# Side-chain recognition between a nanobody and RsfS

The target is the bacterial ribosomal silencing factor RsfS.

Target sequence: MIPGLPEPLSSAARFALERKARDVLVMDLREISSATDFFLLATGNSDIQVRAIADHVLEQLRLEGHRPNHVEGLQGGRWVLLDFVDYVIHVFHPAARDFYQLERLWGDAMIQRFGDDEPPRETGKADDSDDG

Starting nanobody, numbered sequentially along its chain: QLQLVESGGGLVQPGGSLRLSCAASGFTFSKYLFAWVRQPHGKGLEYIATIRQNGSGAWYSDSVKGRFTISRDNAKNTLYLQMNSLKPEDTAMYYCARLKYFTPPSGNFYKGQGTQVTVSS

Predicted complex (target, then binder):
Amino acid sequence: MIPGLPEPLSSAARFALERKARDVLVMDLREISSATDFFLLATGNSDIQVRAIADHVLEQLRLEGHRPNHVEGLQGGRWVLLDFVDYVIHVFHPAARDFYQLERLWGDAMIQRFGDDEPPRETGKADDSDDG
Amino acid sequence: QLQLVESGGGLVQPGGSLRLSCAASGFTFSKYLFAWVRQPHGKGLEYIATIRQNGSGAWYSDSVKGRFTISRDNAKNTLYLQMNSLKPEDTAMYYCARLKYFTPPSGNFYKGQGTQVTVSS
């Protein structure tokens, strides 16, 4: 459980799940990066689904009063980046998610997972998260 | 101002090794991720290795995993790439890149002028 998780991020996670995103999680970067405070990651199974997830998240956050500073990759559907300054939302095709391995690269970040299909899991069992 | 200067490239035979360096100045080096990217002649950029601010985590593309090692020395403001078991396909211009995020989708990032690595018999 990430302390002080901004409501736009928990909302964005819910919005991504409404379009059947997989592997939805938030990474807390506040003590390990100065570029942004949080990442939200989500995966769609095709370029069409990636765009659908990203479009839905954008529109629903806009209706709640949150507009992005910058959007990249929306037309391609391989990796869409939605930059809200204090948090960055990444919507990946599975190949891009597997290639970049953000969770591994930022393995010391606190992670909170989201999903209706499974309970939160893999919390720091034995951790060991820095045994790499 | 912000400056990234790559060095250590050259001509090497297949199977050989090279060590690239990137000297950084004009900003707080330890606050940023860094990557090595390469560009074979006439082709696009390829991200090959990324390292976190404190050096505790690194990413490698499959094309170099096991052969290349990225490292950094925050006291010297220097990024390194140790390249072993070099192959002709490693021939490229190599750039040191400062990353705002881990790897930007658009490819917009600050990079140096590059150092040429040529692997040929």

All structures and effects described here are computed predictions, and none has been confirmed by experiment.

## Around the target's Leu105 and Trp106

The first step changes binder threonine 50 to leucine, at the edge of CDR2, and threonine 103 to phenylalanine, in CDR3. Computed binding goes up sharply, and this variant becomes the template, the best design so far, on which further substitutions are made. Thr50 only grazes the target's Leu105, whereas Leu50 packs against it. Phe103 keeps the threonine's contact with target Trp79 and also reaches target Tyr100. Both substitutions put more nonpolar surface against hydrophobic side chains, a plausible source of the gain, but their shares cannot be separated.

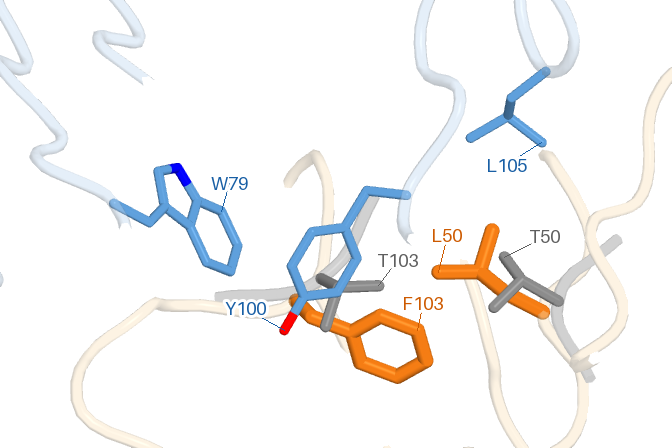
Threonine 50 to leucine and threonine 103 to phenylalanine beside target Trp79, Tyr100 and Leu105, with old side chains in gray, new ones in orange and target residues in blue. Only one of the repeated predictions is pictured each time, with dashes for its possible hydrogen bonds; only those that persist from model to model count as bonds in the text.

Changing the binder's new leucine 50 to arginine makes predicted affinity decrease steeply. The leucine rests on target Leu105, but the arginine variant has no reliable pose from which to read contacts. A long, charged side chain is probably hard to bury in this nonpolar spot. The template keeps Leu50.

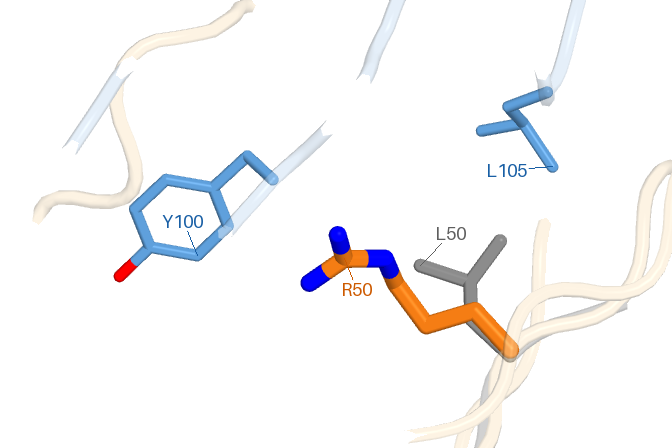
Leucine 50 to arginine near target Tyr100 and Leu105, with the variant laid onto the template's pose.

The next step takes binder leucine 33, in CDR1, to serine, and the modelled interface deteriorates. Leu33 lies against target Trp106, while the short, polar serine finds no lasting partner. The effects spread: binder Tyr101 loses its hydrogen bond to target Asp83 and its contact with target Leu81, and binder Tyr47 leaves target Tyr100. A new salt bridge from binder Lys100 to Asp83 apparently does not repay these losses, and Leu33 stays.

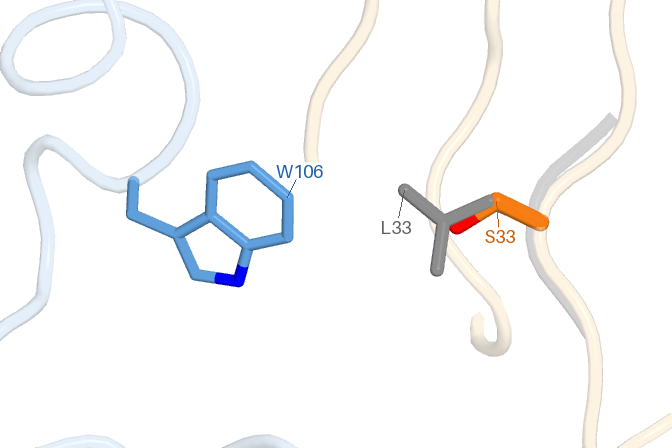
Leucine 33 to serine beside target Trp106.

## The binder's aromatic side chains

With binder phenylalanine 102 changed to isoleucine in CDR3, computed binding is essentially unchanged. The phenyl ring sits among the target's Trp79, Tyr100, Leu102 and Leu105, and isoleucine retains only Trp79 and Leu102. Some neighboring packing also goes, but so does a potentially repulsive approach of binder Lys65 to target Arg104. The site seems to accept a smaller hydrophobic residue, although with nothing gained the template retains Phe102.

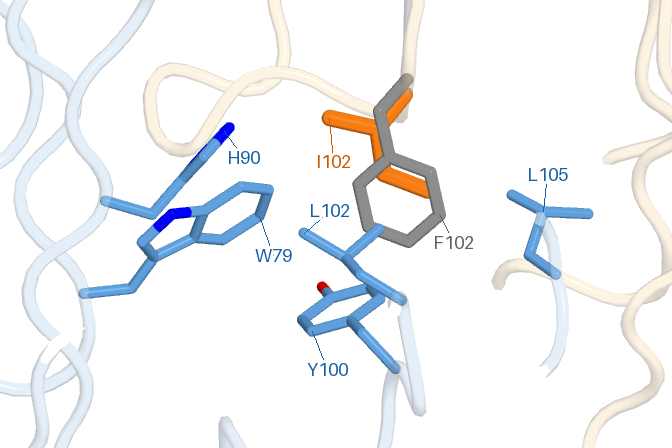
Phenylalanine 102 to isoleucine among target Trp79, His90, Tyr100, Leu102 and Leu105.

At the adjacent binder position, tyrosine 101 to arginine sends predicted affinity far down. The tyrosine combines a hydrogen bond to target Asp83 with packing against that residue and the target's Ala35, Phe39, Leu81 and Val88. Arginine forms a salt bridge with Asp83, touches Ala35 and hydrogen-bonds to its backbone, but abandons the rest of the patch. Binder Leu33 also loses target Trp106, among other shifts. Charge pairing appears to be a poor exchange for a ring when the acid has such hydrophobic surroundings.

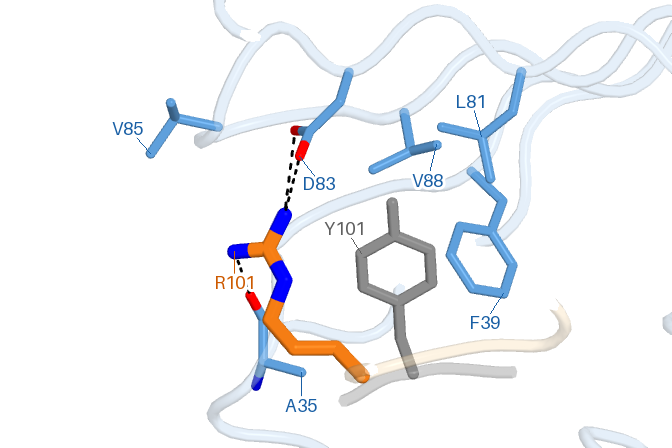
Tyrosine 101 to arginine with target Ala35, Phe39, Leu81, Asp83 and Val88.

On the far flank of CDR2, the substitution is binder tryptophan 59 to leucine, and computed binding goes down. Trp59 packs against target Phe99 and Tyr100 and hydrogen-bonds to their backbone. Leucine, whose side chain cannot donate a hydrogen bond, settles instead against target Gln101, Arg104 and Leu105, while binder Tyr47 picks up Phe99. The indole's combination of a broad face and a polar NH probably suits this helical stretch better, and it is retained.

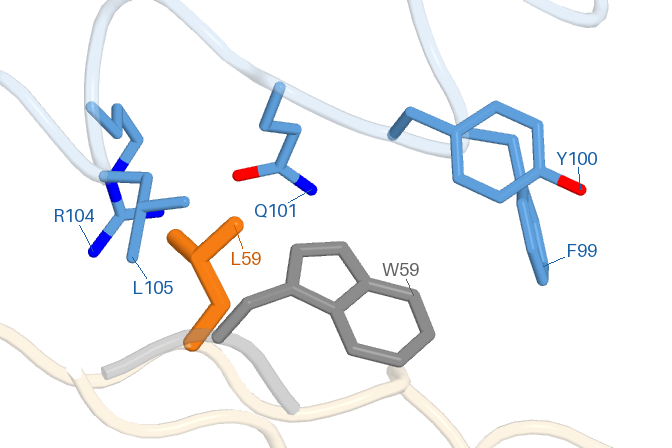
Tryptophan 59 to leucine beside target Phe99, Tyr100, Gln101, Arg104 and Leu105.

Back in CDR3, changing binder tyrosine 101 to leucine makes the modelled interface deteriorate. Leucine keeps the target's Ala35, Phe39 and Val88 and adds Thr36, but gives up Leu81 and the hydrogen bond to Asp83. The loss is milder than with arginine, which suggests that nonpolar packing matters most here and that the hydroxyl adds to it. Tyrosine supplies both and remains in the template.

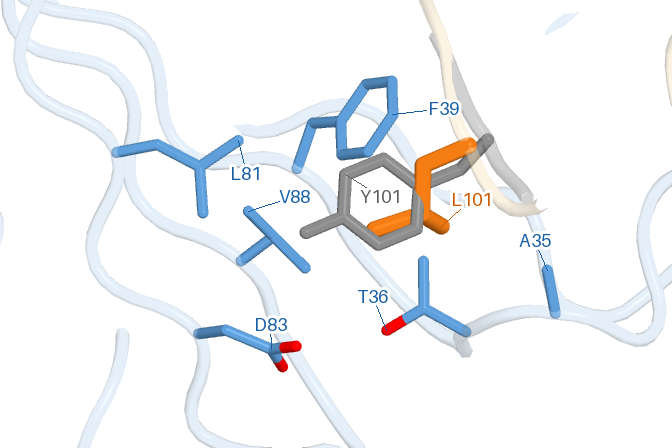
Tyrosine 101 to leucine with target Ala35, Thr36, Phe39, Leu81, Asp83 and Val88.

When binder phenylalanine 102 goes to tyrosine, predicted affinity decreases. The ring still meets target Trp79, Tyr100, Leu102 and Leu105, and the residue even gains a hydrogen bond to the backbone of Tyr100, so the contacts alone do not explain the decline. One possibility is that stripping water from the hydroxyl and fitting it into a hydrophobic pocket costs more than the bond returns.

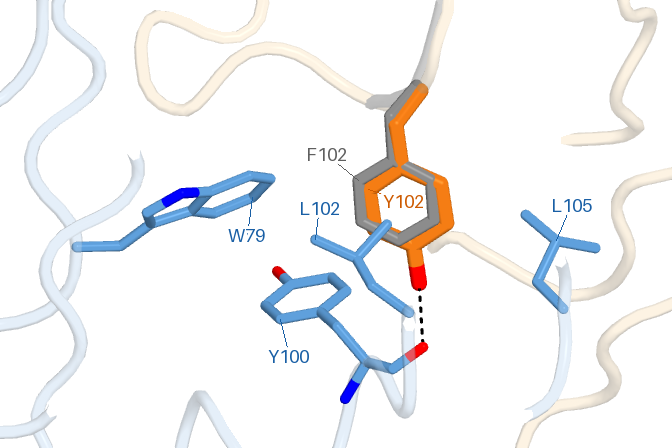
Phenylalanine 102 to tyrosine among target Trp79, Tyr100, Leu102 and Leu105.

## The target's strands and its Trp106 loop

A paired step in CDR3 changes binder lysine 100 to phenylalanine and proline 105 to tyrosine. Computed binding goes down. Lys100 only skims target Ala35 and Asp83, and its replacement holds no persistent contact. Pro105 fits against target Glu72, Trp79 and Leu81, of which tyrosine keeps just Glu72, and binder Tyr101 slips off target Phe39 and Leu81. Poorer packing on the target's strands is a likely cause, though this step isolates neither substitution. Neither is carried forward.

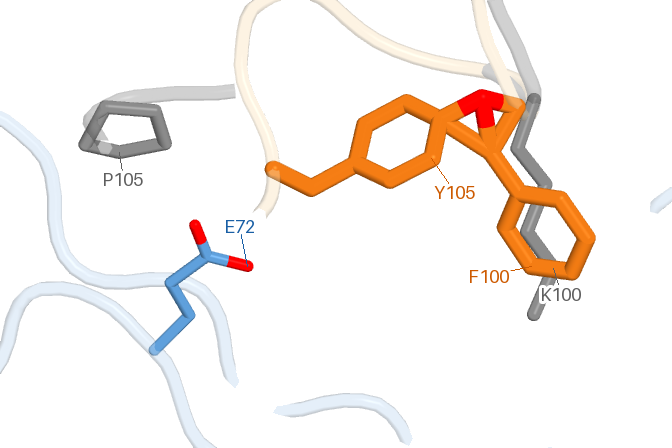
Lysine 100 to phenylalanine and proline 105 to tyrosine with target Glu72, the template laid onto the variant's pose.

In CDR2, binder arginine 52 to tryptophan brings a large decrease in predicted affinity. Arg52 lies along target Leu105 and Trp106, hydrogen-bonds to the Leu105 backbone and forms a salt bridge with target Asp108. The tryptophan variant cannot be placed with confidence, so any structural explanation is tentative. A rigid, neutral indole cannot replace the charge pair, and it may not fit where the flexible arginine does.

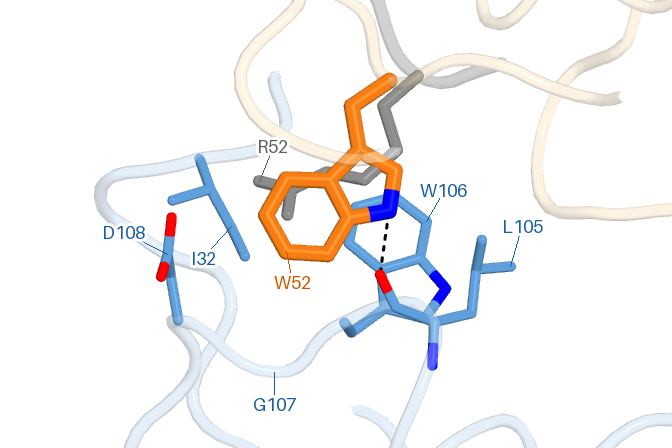
Arginine 52 to tryptophan near target Ile32, Leu105, Trp106, Gly107 and Asp108.

Binder phenylalanine 103 to valine is next combined with proline 104 to histidine, and the modelled interface deteriorates severely. Phe103 spans target Trp79 and Tyr100, whereas valine hardly reaches Trp79. His104 engages the target more than the proline does, packing on Trp79 and Leu81 and hydrogen-bonding to the Trp79 backbone, yet binder Pro105 loses target Glu72 and Leu81. The missing phenyl ring, a change in loop shape without Pro104, or both could be responsible.

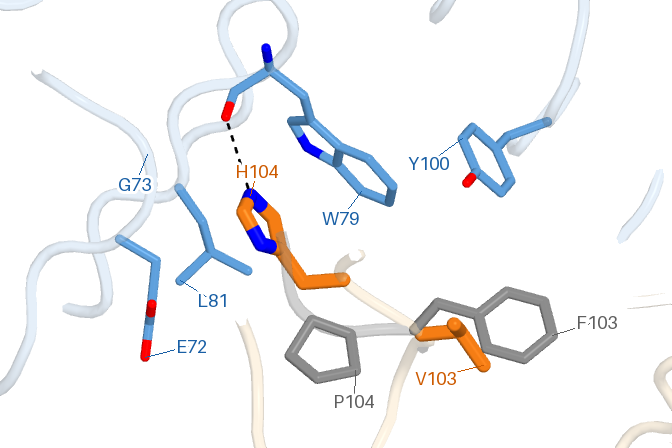
Phenylalanine 103 to valine and proline 104 to histidine beside target Glu72, Trp79, Leu81 and Tyr100.

Taking binder leucine 33 to tryptophan makes computed binding go down sharply. The indole keeps target Trp106 and adds target Leu105, but binder Arg52 loses both its packing on Leu105 and its hydrogen bond to that residue's backbone. The larger side chain seems to win its contact by displacing a more useful neighbor. The template is unchanged.

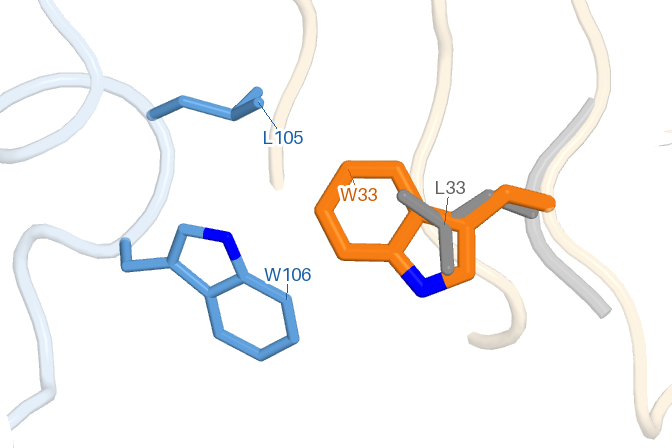
Leucine 33 to tryptophan beside target Leu105 and Trp106.

## The rim and the hydrophobic center

The following step changes binder lysine 31 to isoleucine in CDR1 and serine 56 to tyrosine in CDR2. Predicted affinity holds about level. Position 31 merely brushes target Ser34 with either side chain, and neither serine nor tyrosine at position 56 stays in touch with the target. Added hydrophobic surface presumably earns little without a partner to cover, and the pair is not adopted.

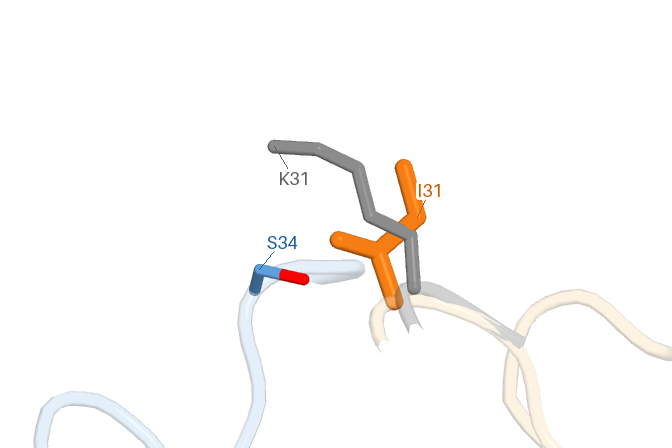
Lysine 31 to isoleucine near target Ser34.

When binder arginine 52 to valine accompanies phenylalanine 102 to isoleucine, the modelled interface deteriorates. Valine still touches target Leu105 and Trp106 but lacks the hydrogen bond to the Leu105 backbone and the salt bridge to target Asp108. Ile102 keeps target Trp79, Tyr100 and Leu102 while losing Leu105. Because the isoleucine alone makes little difference, the decline probably comes from removing the arginine's polar interactions, although the substitutions could influence each other.

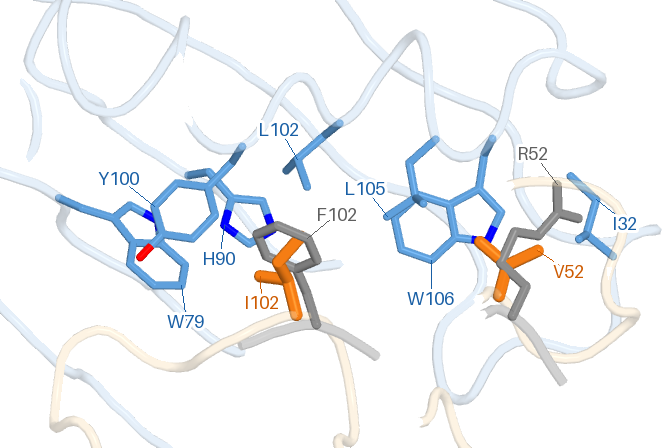
Arginine 52 to valine and phenylalanine 102 to isoleucine with target Trp79, Tyr100, Leu102, Leu105 and Trp106.

With binder phenylalanine 102 changed to tryptophan, predicted affinity decreases greatly. The indole has the same target partners as the phenyl ring: Trp79, Tyr100, Leu102 and Leu105. Binder Phe103 does lose target Tyr100, but the contacts hardly account for so large a fall. Crowding is a reasonable inference, since the smaller isoleucine is tolerated here while tyrosine and tryptophan do progressively worse. Phe102 stays.

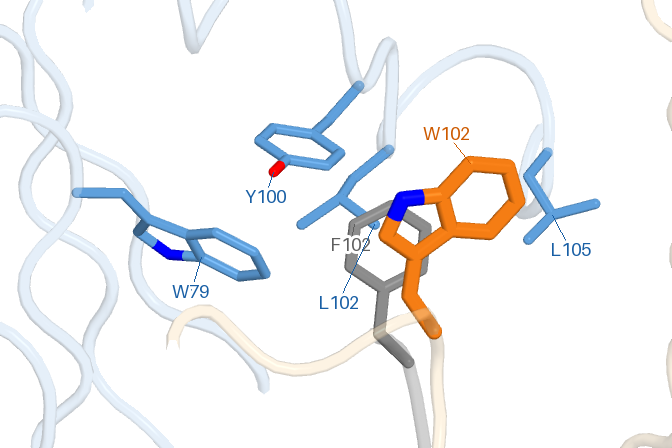
Phenylalanine 102 to tryptophan among target Trp79, Tyr100, Leu102 and Leu105.

## Near the target's Asp83 and Glu72

Changing binder lysine 100 to tyrosine leaves computed binding much as it is. Lysine makes only glancing contact with target Ala35 and Asp83, and tyrosine with Ala35 alone, so the positive charge appears dispensable. This tolerance of a ring also hints that the earlier loss with phenylalanine here owes more to the accompanying tyrosine at binder position 105. The template keeps its lysine.

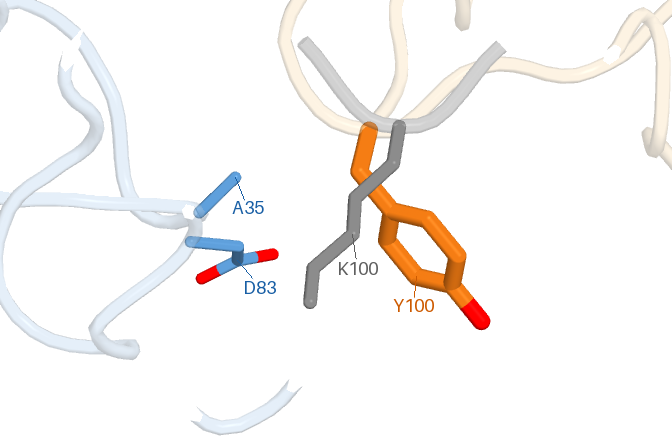
Lysine 100 to tyrosine near target Ala35 and Asp83.

In CDR1, binder leucine 33 to arginine causes the modelled interface to deteriorate markedly. The nanobody takes up a different pose, in which residue 33 leaves target Trp106. Arginine instead pairs with target Asp83, rests on target Ala35 and hydrogen-bonds to the target backbone at Ala35 and Val85. These bonds belong to a less favorable arrangement overall. Together with serine and tryptophan, the result suggests that position 33 needs a nonpolar side chain of medium size.

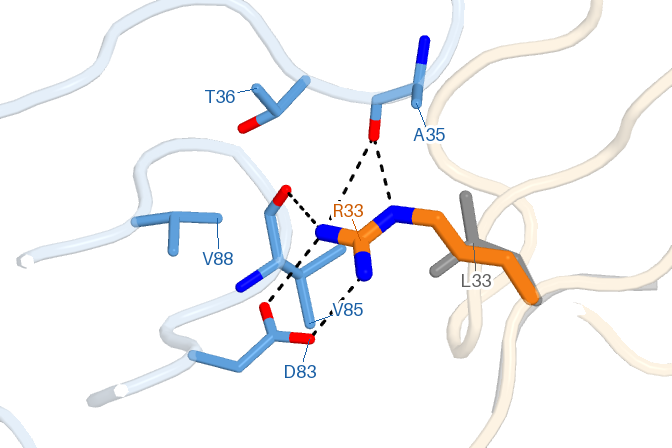
Leucine 33 to arginine with target Ala35, Thr36, Asp83, Val85 and Val88, the template laid onto the variant's pose.

In CDR3, binder proline 105 to valine makes predicted affinity increase, and the variant becomes the template. Valine preserves the packing against target Glu72, Trp79 and Leu81 and adds a hydrogen bond from its own backbone to Glu72. Proline has no backbone NH to donate, so freeing that group while keeping a compact side chain may explain the gain. It comes despite lost contacts between binder Tyr47 and target Tyr100, binder Tyr101 and target Leu81, and binder Phe103 and target Trp79.

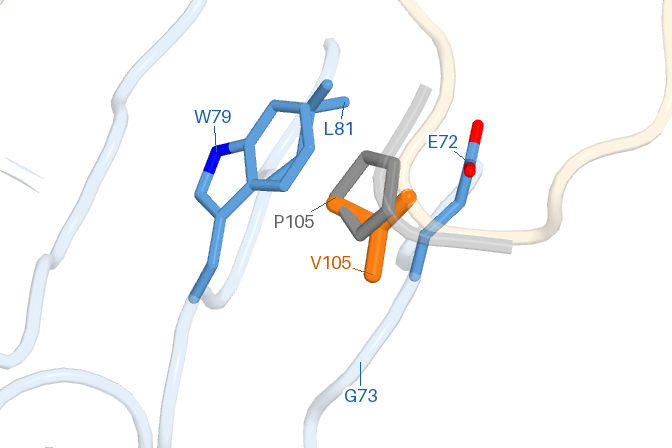
Proline 105 to valine beside target Glu72, Gly73, Trp79 and Leu81.

## The interface as a whole

The best design of the series carries threonine 50 to leucine, threonine 103 to phenylalanine and proline 105 to valine. Its computed binding is far above that of the starting nanobody, and its interface is predicted with moderate confidence.

Final sequence: QLQLVESGGGLVQPGGSLRLSCAASGFTFSKYLFAWVRQPHGKGLEYIALIRQNGSGAWYSDSVKGRFTISRDNAKNTLYLQMNSLKPEDTAMYYCARLKYFFPVSGNFYKGQGTQVTVSS

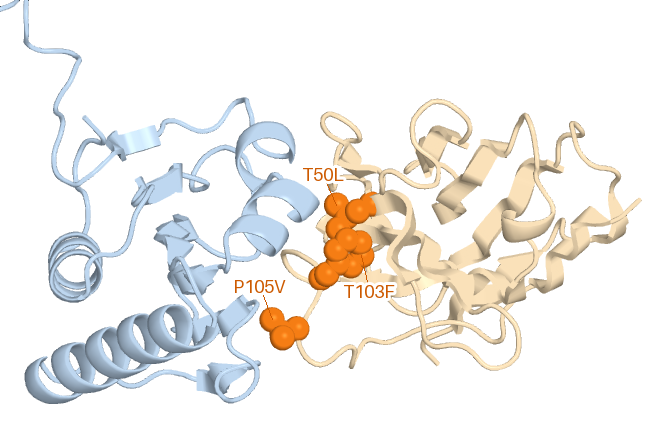
The whole final complex, with RsfS in pale blue, the nanobody in pale orange and the side chains that differ from the start as orange spheres.

The predictions favor a binder that covers the hydrophobic surface of RsfS with closely fitted side chains. Leucines at binder positions 33 and 50 meet target Trp106 and Leu105, respectively. Phenylalanine or isoleucine at binder position 102 suits the pocket by target Trp79 and Leu102, and binder Phe103, favored in company with Leu50, rests on target Tyr100.

The preferred polar interactions come from residues that also pack. Binder Arg52 pairs with target Asp108, binder Trp59 bonds to the target backbone at Phe99 and Tyr100, and binder Tyr101 reaches target Asp83. A compact residue with a free backbone NH at binder position 105 joins the neighboring Ser106 in bonding to target Glu72.

Binder positions 31, 56 and 100 appear comparatively tolerant. Elsewhere on the binder, the predictions disfavor arginine at 33, 50 or 101, tryptophan at 33, 52 or 102, an added hydroxyl at 102, and the smaller side chains tried at 33, 59 and 101. An extra hydrogen bond or salt bridge is expected to help only when the surrounding fit largely survives.